Q: What is the target?

A: An HTH HARE-type domain-containing protein from Candidatus Edwardsbacteria, possibly just one domain of it. The site combines helical residues, several of them acidic, with neighboring loops and the N-terminus.

Q: The target sequence is: MEIVRKAPAALNLLWKEGFFKKDKSIAEVETVLHEKGYNFGSATRKALERTKFLMQKGERGNRRFIQKHPYVEIKNEKHK

The starting antibody Fv is: VH: QVQLQESGPGLVAPSQSLSITCTVSGFSLTDYNINWVRQPPGKGLEWLGMIYFNGRTGYNSALKSRLSISKDNSKSQVFLKMNSLHTDDTARYYCARFGSVKTPYWGQGTTLTVSS VL: DIVLTQSPASLSASVGETVTITCRASGNVQVSFAWYQQKQGKSPQLLVYYATLLADGVPSRFSGSGSGTQYSLKINSLQPDDFGSYYCQHSKGKPRTFGGGTKLEIK

The two are predicted to dock like this:
């Protein structure tokens, strides 16, 4: 399992684990990240709103997030 | 292959201290959190505490004053220390890699008996 | 601290039956919720994580449901291998806690 340092990478990890197979609130995302030992503050919300593999549902202030498709390994030029 | 193995003293007198070592293989302690869980004979599971990949710790509030969890990443070892033992601390003690992973790994557990 | 109230404490059922085990949390655990099976003399084994996802190798006759404070594990068409103890667990904050357990016995 890869250690993540920024919110976008953390969301990719959750996507890989199947967390977004059902829709999730921001509070649920923050709870699971805190359980893993991460705290990205407001960056979590920003990453959720910008993440391409997630579809957003609901109104501002009550958004939920669900994967558009199952996890696909994302090639990264900084891949170690 | 991922493995966790607990080792401890087996039998300890009341008021003494417990030290249990969890030795891991197949993964790095810098990449995973480790949890401690105990189970008294014939009873349910009780979470004791955890140590995060970055060395932060968290403890069961009821036991916090008596517990200390630490690790040595280079030796692949996690340590559970518990002070001021009571007969109620008699249990099987497990270390486990669980939480955010969908395939957690548990050790076999080691039995501690607290008896005079 | 969030307390998990698991029910029933014990349950007798026959092969082929469907059973449901419930777990109520004293506060919202935000789907940081899991179910474990424990066979006598063995370490616990994960069945369900994130409230609804089956762990690898777990048969589809197991299903988890719930959110917030109410969670359930359903076992359809019980098999001989399903008898044992079941525990719910939450992992929101500290302490993480287990429910009191349910012993599932053959009738």
């Amino acid at each position: 399992m890869e250690i993540v340092r920024k919110a976008p990478a953390a969301l990719n990890l959750l996507w890989k684990e199947g967390f977004f197979k059902k829709d999730k609130s921001i509070a649920e995302v923050e709870t699971v990240l805190h359980e893993k030992g991460y705290n990205f503050g407001s960056a979590t919300r920003k990453a959720l709103e910008r993440t391409k593999f997630l579809m957003q549902k609901g109104e501002r202030g009550n958004r939920r997030f669900i994967q558009k498709h199952p996890y696909v390994e994302i090639k990264n030029e900084k891949h170690k | 292959q991922v493995q966790l193995q607990e080792s401890g003293p087996g039998l300890v007198a009341p008021s003494q201290s417990l030290s249990i070592t969890c030795t891991v293989s197949g993964f790095s302690l810098t990449d995973y959190n480790i949890n401690w869980v105990r189970q008294p004979p014939g009873k349910g599971l009780e979470w004791l505490g955890m140590i995060y990949f970055n060395g932060r710790t968290g403890y069961n509030s009821a036991l916090k004053s008596r517990l200390s969890i630490s690790k040595d990443n280079s030796k692949s070892q996690v340590f559970l220390k518990m002070n001021s033992l009571h007969t109620d601390d008699t249990a099987r003690y497990y270390c486990a890699r669980f939480g955010s992973v969908k395939t957690p790994y548990w050790g076999q557990g080691t039995t501690l008996t607290v008896s005079s | 601290d969030i307390v998990l109230t698991q029910s029933p404490a014990s349950l007798s059922a026959s092969v082929g039956e469907t059973v449901t085990i419930t777990c109520r949390a004293s506060g919202n655990v935000q789907v940081s919720f899991a179910w474990y099976q424990q066979k006598q003399g063995k370490s616990p084994q994960l069945l369900v994580y994130y409230a609804t996802l089956l762990a690898d190798g777990v048969p589809s006759r197991f299903s988890g449901s719930g959110s917030g404070t109410q969670y359930s594990l359903k076992i359809n068409s019980l098999q001989p291998d399903d008898f044992g103890s079941y525990y719910c667990q939450h992992s929101k904050g500290k302490p993480r806690t287990f429910g009191g357990g349910t012993k599932l016995e053959i009738k």

How do they meet?

A: The structures and binding effects that follow are computed, not measured. Numbering is sequential along each chain; H: and L: mark the antibody's heavy and light chains, and target residues have no prefix. The heavy chain covers M1, I3 and K36 to Y38, while the light chain spans E17 to E35.

Q: What does L:Q30->L/L:Y50->W/L:S91->R do?

A: It is predicted to be beneficial and becomes the current lead. In CDR-L1, L:L30 keeps the glutamine's contacts with A27, E28 and T31. In CDR-L2, the larger L:W50 still covers F19 and V32, adds packing against L14, E17 and K36, and hydrogen-bonds to E35 instead of E17. In CDR-L3, L:R91 adds a salt bridge to E35, a natural charge match, though no swap is tested alone.

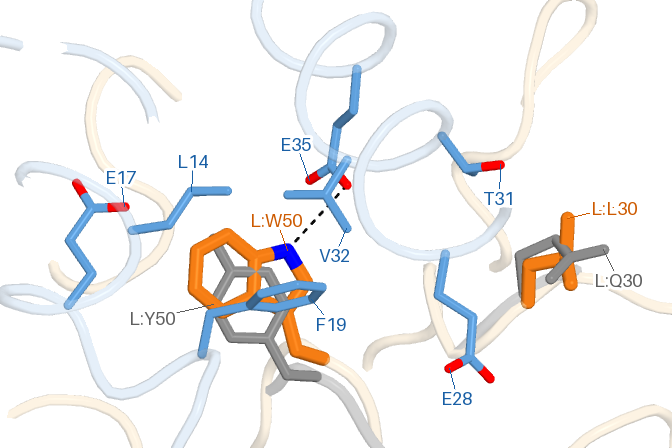
L:Y50->W and L:Q30->L near E17, F19, T31 and E35, with old side chains gray, new ones orange and target residues blue. Only one of the repeated predictions is pictured each time, with dashes for its possible hydrogen bonds; the text follows the consensus of the predictions, so the two can differ.

Q: And H:Y52->V/H:V101->H/L:T52->D?

A: This mutant is predicted to be neutral, so the lead stays. Shrinking H:Y52 in CDR-H2 gives up most of its packing on K36 and G37. However, H:H101 in CDR-H3 reaches E17, and L:D52 in CDR-L2 forms a salt bridge with K22. Gains and losses may cancel.

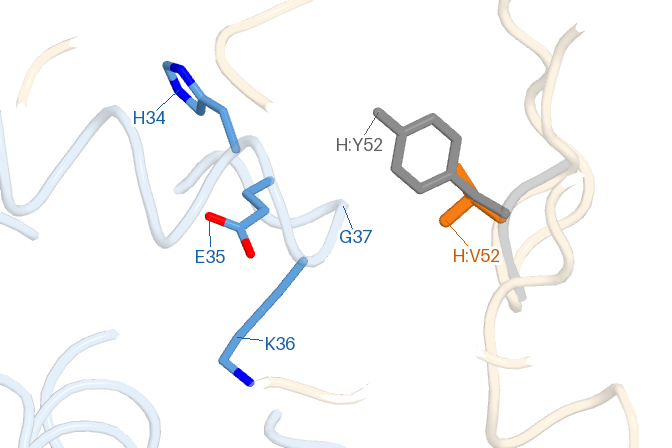
H:Y52->V beside K36 and G37.

Q: What about H:Y32->I/H:F53->V/H:V101->K?

A: Predicted affinity holds about level, and nothing is kept. H:Y32 in CDR-H1 loses its hold on M1, H:F53 in CDR-H2 loses M1, I3, G37 and Y38, and H:K101 finds no partner. H:S100 gains a hydrogen bond to E17, but the contacts hardly explain why losing both rings is tolerated.

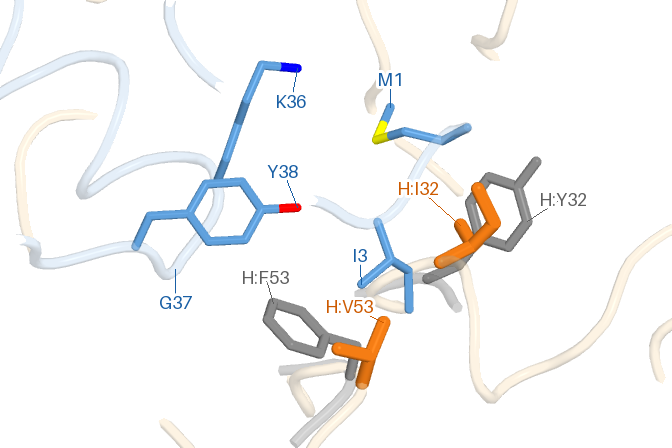
H:F53->V and H:Y32->I near M1, I3 and Y38.

Q: How does H:D31->S/H:S100->T/L:S32->T fare?

A: It is computed to be neutral and is set aside. H:S31 in CDR-H1 skims M1 and I3, as the aspartate does. H:T100 in CDR-H3 gains a hydrogen bond to E17, while L:T32 in CDR-L1 trades one with E35 for packing on T31, perhaps an even exchange.

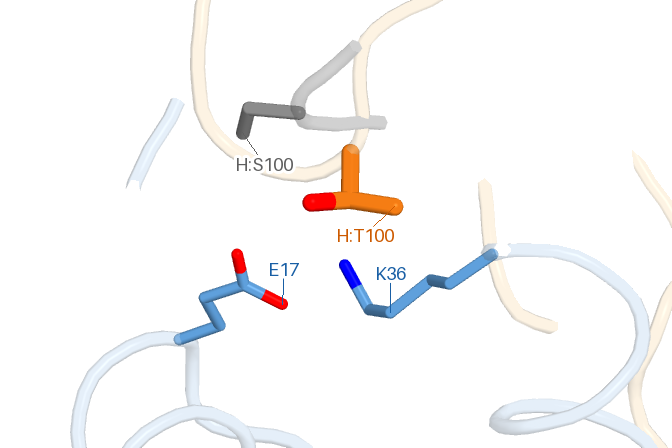
H:S100->T near E17 and K36, with the old binder laid onto the new pose.

Q: What happens with H:Y32->F/L:V29->T/L:W50->Y?

A: It is predicted to bind about as well, leaving the lead in place. H:F32 packs against M1 without the hydroxyl's backbone hydrogen bond, and L:T29 in CDR-L1 stays marginal. L:Y50 covers F19 and V32 and bonds to E17 again, so either aromatic seems to suit that hydrophobic patch.

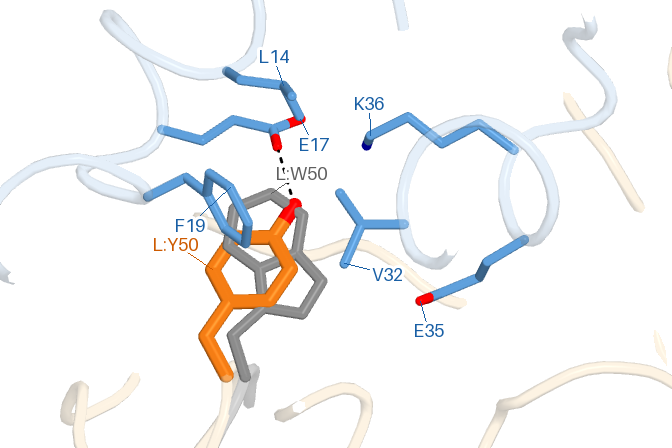
L:W50->Y near E17, F19, V32 and E35.

Q: And H:Y32->F/H:F53->N?

A: Predicted affinity falls, and the mutant is dropped. H:F32 again keeps only its packing on M1. The small, polar H:N53 abandons M1, I3, G37 and Y38, and H:N33 loses its bond to the K36 backbone. Since H:Y32->F appears in a neutral mutant, the asparagine is the likelier cause.

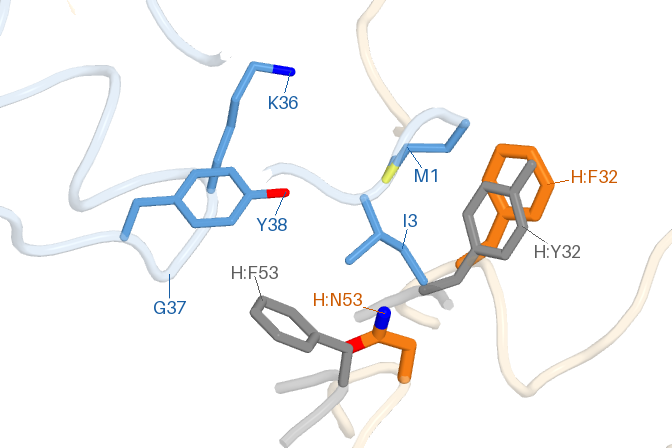
H:F53->N and H:Y32->F near M1, I3, G37 and Y38.

Q: What does L:V31->N/L:L53->Y do?

A: It is expected to be a stronger binder and becomes the current lead. In CDR-L1, L:N31 replaces packing on K24 and E28 with a hydrogen bond to E28. In CDR-L2, where leucine rests only on G18, L:Y53 lies against F19 and K22 and hydrogen-bonds to K24 and the F19 backbone. L:T52 also bonds to K22. These polar matches plausibly outweigh a few contacts lost elsewhere.

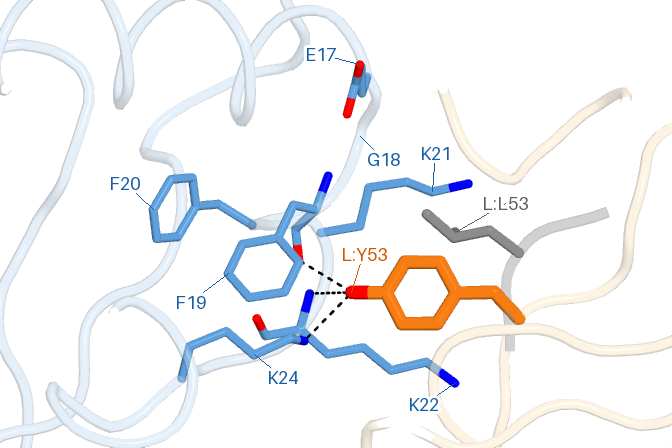
L:L53->Y beside G18, F19, K22 and K24.

Q: How about H:D31->Y/H:K102->L/L:K92->Q?

A: It is predicted to be strongly deleterious and is discarded. The pose shifts: H:Y31 meets V4 instead of I3, and H:Y32 loses M1. H:L102 in CDR-H3 packs against E17, where the lysine has no steady partner, and L:Q92 in CDR-L3 loosens from T31. Removing two positive charges near acidic residues may be the cost.

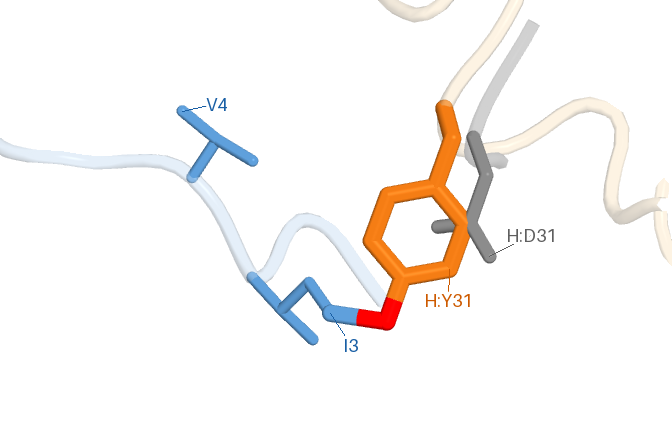
H:D31->Y near I3 and V4, with the old binder laid onto the new pose.

Q: And H:F53->Q/L:Y53->F?

A: Predicted affinity falls sharply, so the lead stands. H:Q53 exchanges the ring's packing for hydrogen bonds to Y38 and the K36 backbone. L:F53 packs against K21 and K22 but, lacking a hydroxyl, loses the bonds to F19 and K24. The L:R91 salt bridge also disappears. Either swap could be responsible.

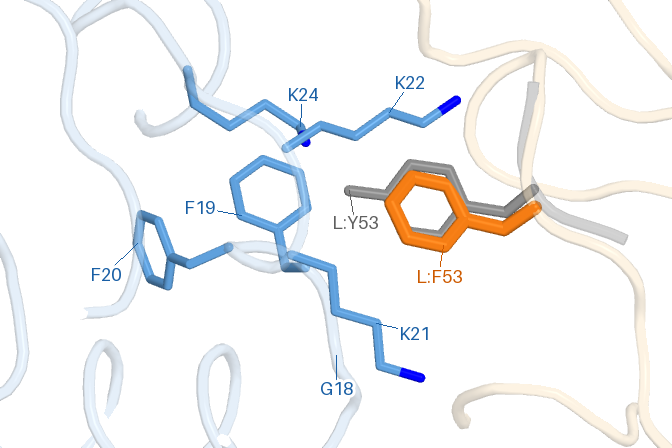
L:Y53->F beside F19, K21, K22 and K24.

Q: What comes of H:D31->Y/H:K102->R/L:L30->F?

A: The predicted effect is neutral, and it is not carried forward. H:Y31 keeps the contact with I3, H:R102 has no steady partner, and L:F30 extends from A27 to E28 and T31. H:D31->Y is tolerated here, which points to the lysine swaps in the earlier mutant containing it.

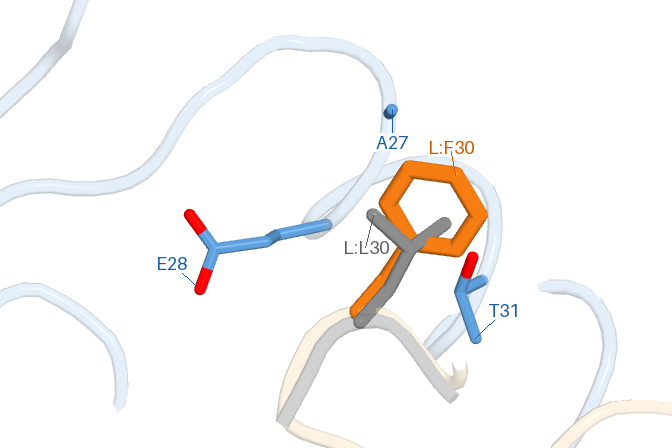
L:L30->F beside A27, E28 and T31.

Q: What about L:K92->R/L:G93->K/L:R96->W?

A: This CDR-L3 mutant is computed to be favorable and becomes the current lead. L:R92 loosens from T31, and L:K93 makes no steady contact. L:W96 keeps the packing on E35 but gives up a backbone hydrogen bond. Elsewhere, H:Y52 gains a bond to the H34 backbone, while L:S32 loses one to E35. These contacts do not clearly explain the gain.

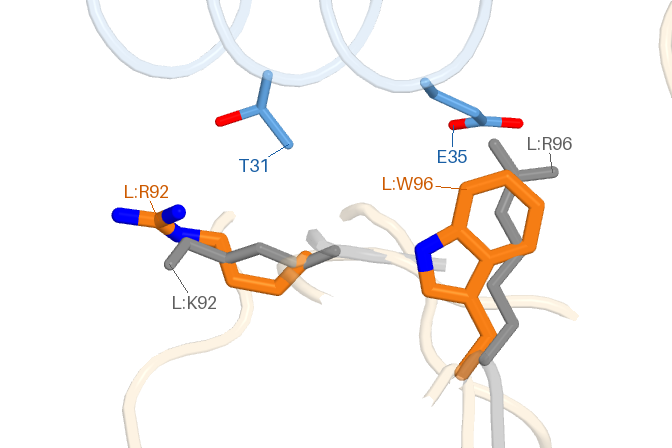
L:R96->W and L:K92->R near T31 and E35.

Q: How does H:F53->D/H:K102->Y/L:W96->H fare?

A: It is predicted to bind far worse and is dropped. The pose shifts, with H:D53 leaving M1 and I3 to form a salt bridge with R5 and a hydrogen bond with Y38. H:Y102 reaches G18 and F19, while the smaller L:H96 only grazes E35. The new contacts apparently cannot replace the original fit.

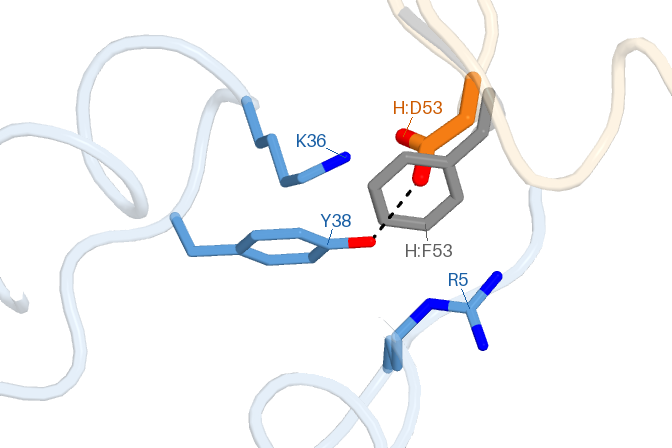
H:F53->D near R5, K36 and Y38, with the old binder laid onto the new pose.

Q: And L:V29->I/L:W50->Y/L:R91->S?

A: It is expected to be a much weaker binder, and the lead is unchanged. Neither residue at L:29 holds the target, and L:Y50 keeps F19 and V32 while bonding to E17. L:S91 offers E35 a hydrogen bond in place of the salt bridge. With L:W50->Y tolerated earlier, the lost charge pair is the main suspect.

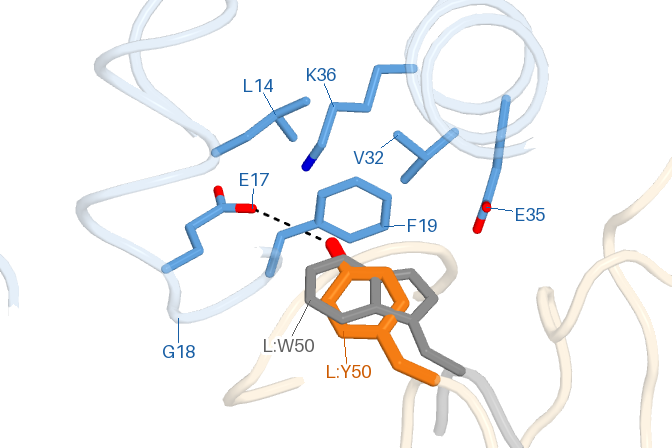
L:W50->Y near E17, F19 and V32.

Q: What does H:T30->R/H:G99->S/L:Y49->F do?

A: Predicted affinity is about unchanged, and the swaps are not kept. H:R30 in CDR-H1 brushes I3 as the threonine does, H:S99 in CDR-H3 just reaches E35, and framework position L:49 has no steady contact with either ring. All seem peripheral.

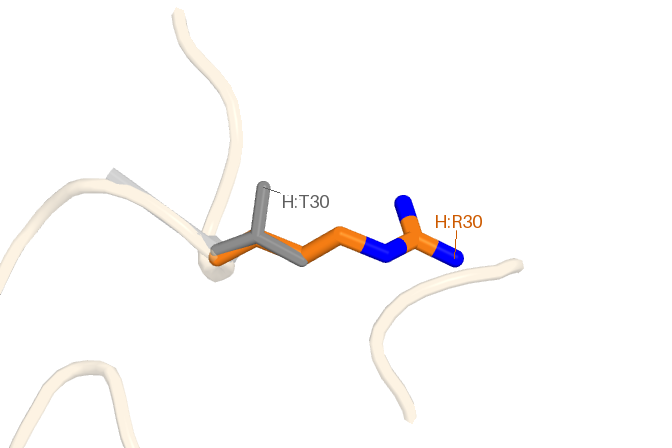
Close-up of H:T30->R, with no target residue near enough to be drawn.

Q: What about H:Y32->V/H:Y52->W/L:Y53->N?

A: It is computed to be unfavorable, so the lead remains. H:V32 nearly lets go of M1, and H:W52 moves its backbone bond from H34 to E35 and loses K36. L:N53 keeps only a bond to the G18 backbone, surrendering F19, K21, K22 and K24. Asparagine is probably too short to span this loop.

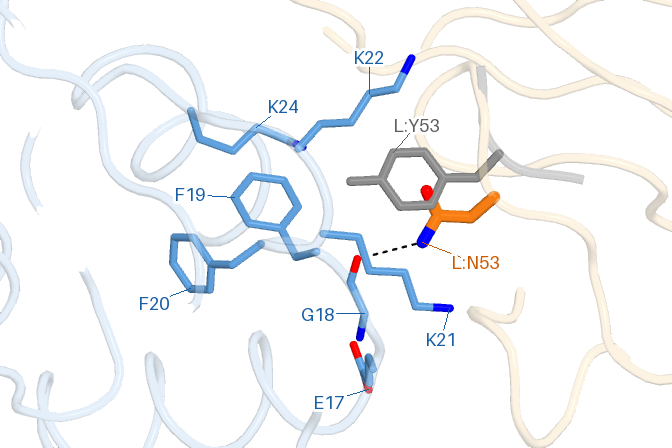
L:Y53->N beside G18, F19, K22 and K24.

Q: And H:D31->E/H:F53->I/L:Y53->N?

A: It is predicted to be strongly deleterious and is not kept. H:E31 remains marginal, H:I53 loses M1, I3 and Y38, and L:N53 again holds only G18. H:Y32 also loses its bond to M1. Weakening both ends of the interface together may explain the size of the drop.

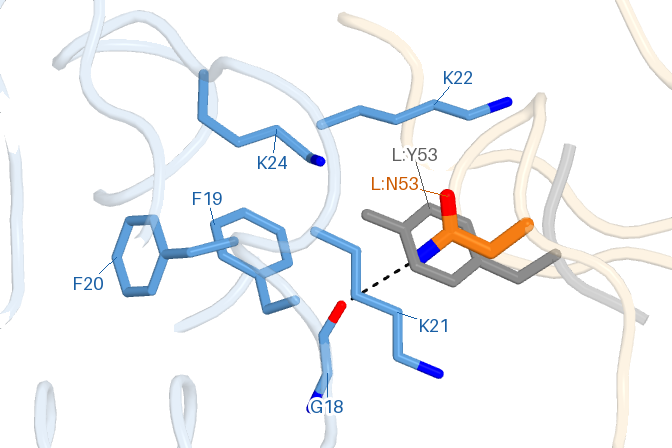
L:Y53->N near G18, F19, K21 and K22.

Q: Which design is best overall?

A: The current lead, carrying L:Q30->L/L:V31->N/L:Y50->W/L:L53->Y/L:S91->R/L:K92->R/L:G93->K/L:R96->W. It is predicted to bind far better than the start, with a confidently modelled interface. Its sequence is: VH: QVQLQESGPGLVAPSQSLSITCTVSGFSLTDYNINWVRQPPGKGLEWLGMIYFNGRTGYNSALKSRLSISKDNSKSQVFLKMNSLHTDDTARYYCARFGSVKTPYWGQGTTLTVSS VL: DIVLTQSPASLSASVGETVTITCRASGNVLNSFAWYQQKQGKSPQLLVYWATYLADGVPSRFSGSGSGTQYSLKINSLQPDDFGSYYCQHRRKKPWTFGGGTKLEIK

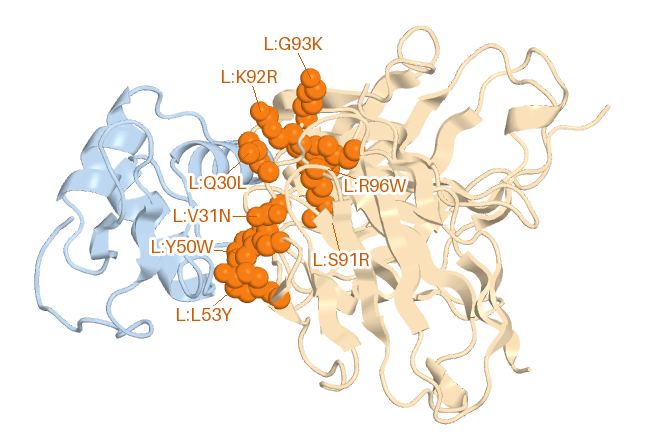
The whole final complex, with the target pale blue, the binder pale orange and side chains that differ from the start as orange spheres.

Q: What does this target want from a binder?

A: Swaps come in groups, so individual roles are inferred. The predictions favor arginine at L:91 to pair with E35, with tryptophan at L:96 packing alongside. They favor an aromatic at L:50 over F19 and V32, a hydrogen-bonding side chain at L:31 for E28, and tyrosine at L:53, whose ring and hydroxyl engage the stretch from G18 to K24.

On the heavy chain, they favor keeping phenylalanine at H:53 against M1, I3 and Y38, although valine is tolerated in one mutant. They disfavor polar or acidic residues there, a shorter or hydroxyl-free residue at L:53, and losing the positive charge at L:91 or possibly H:102. New contacts that come with a shifted pose bring no predicted gain.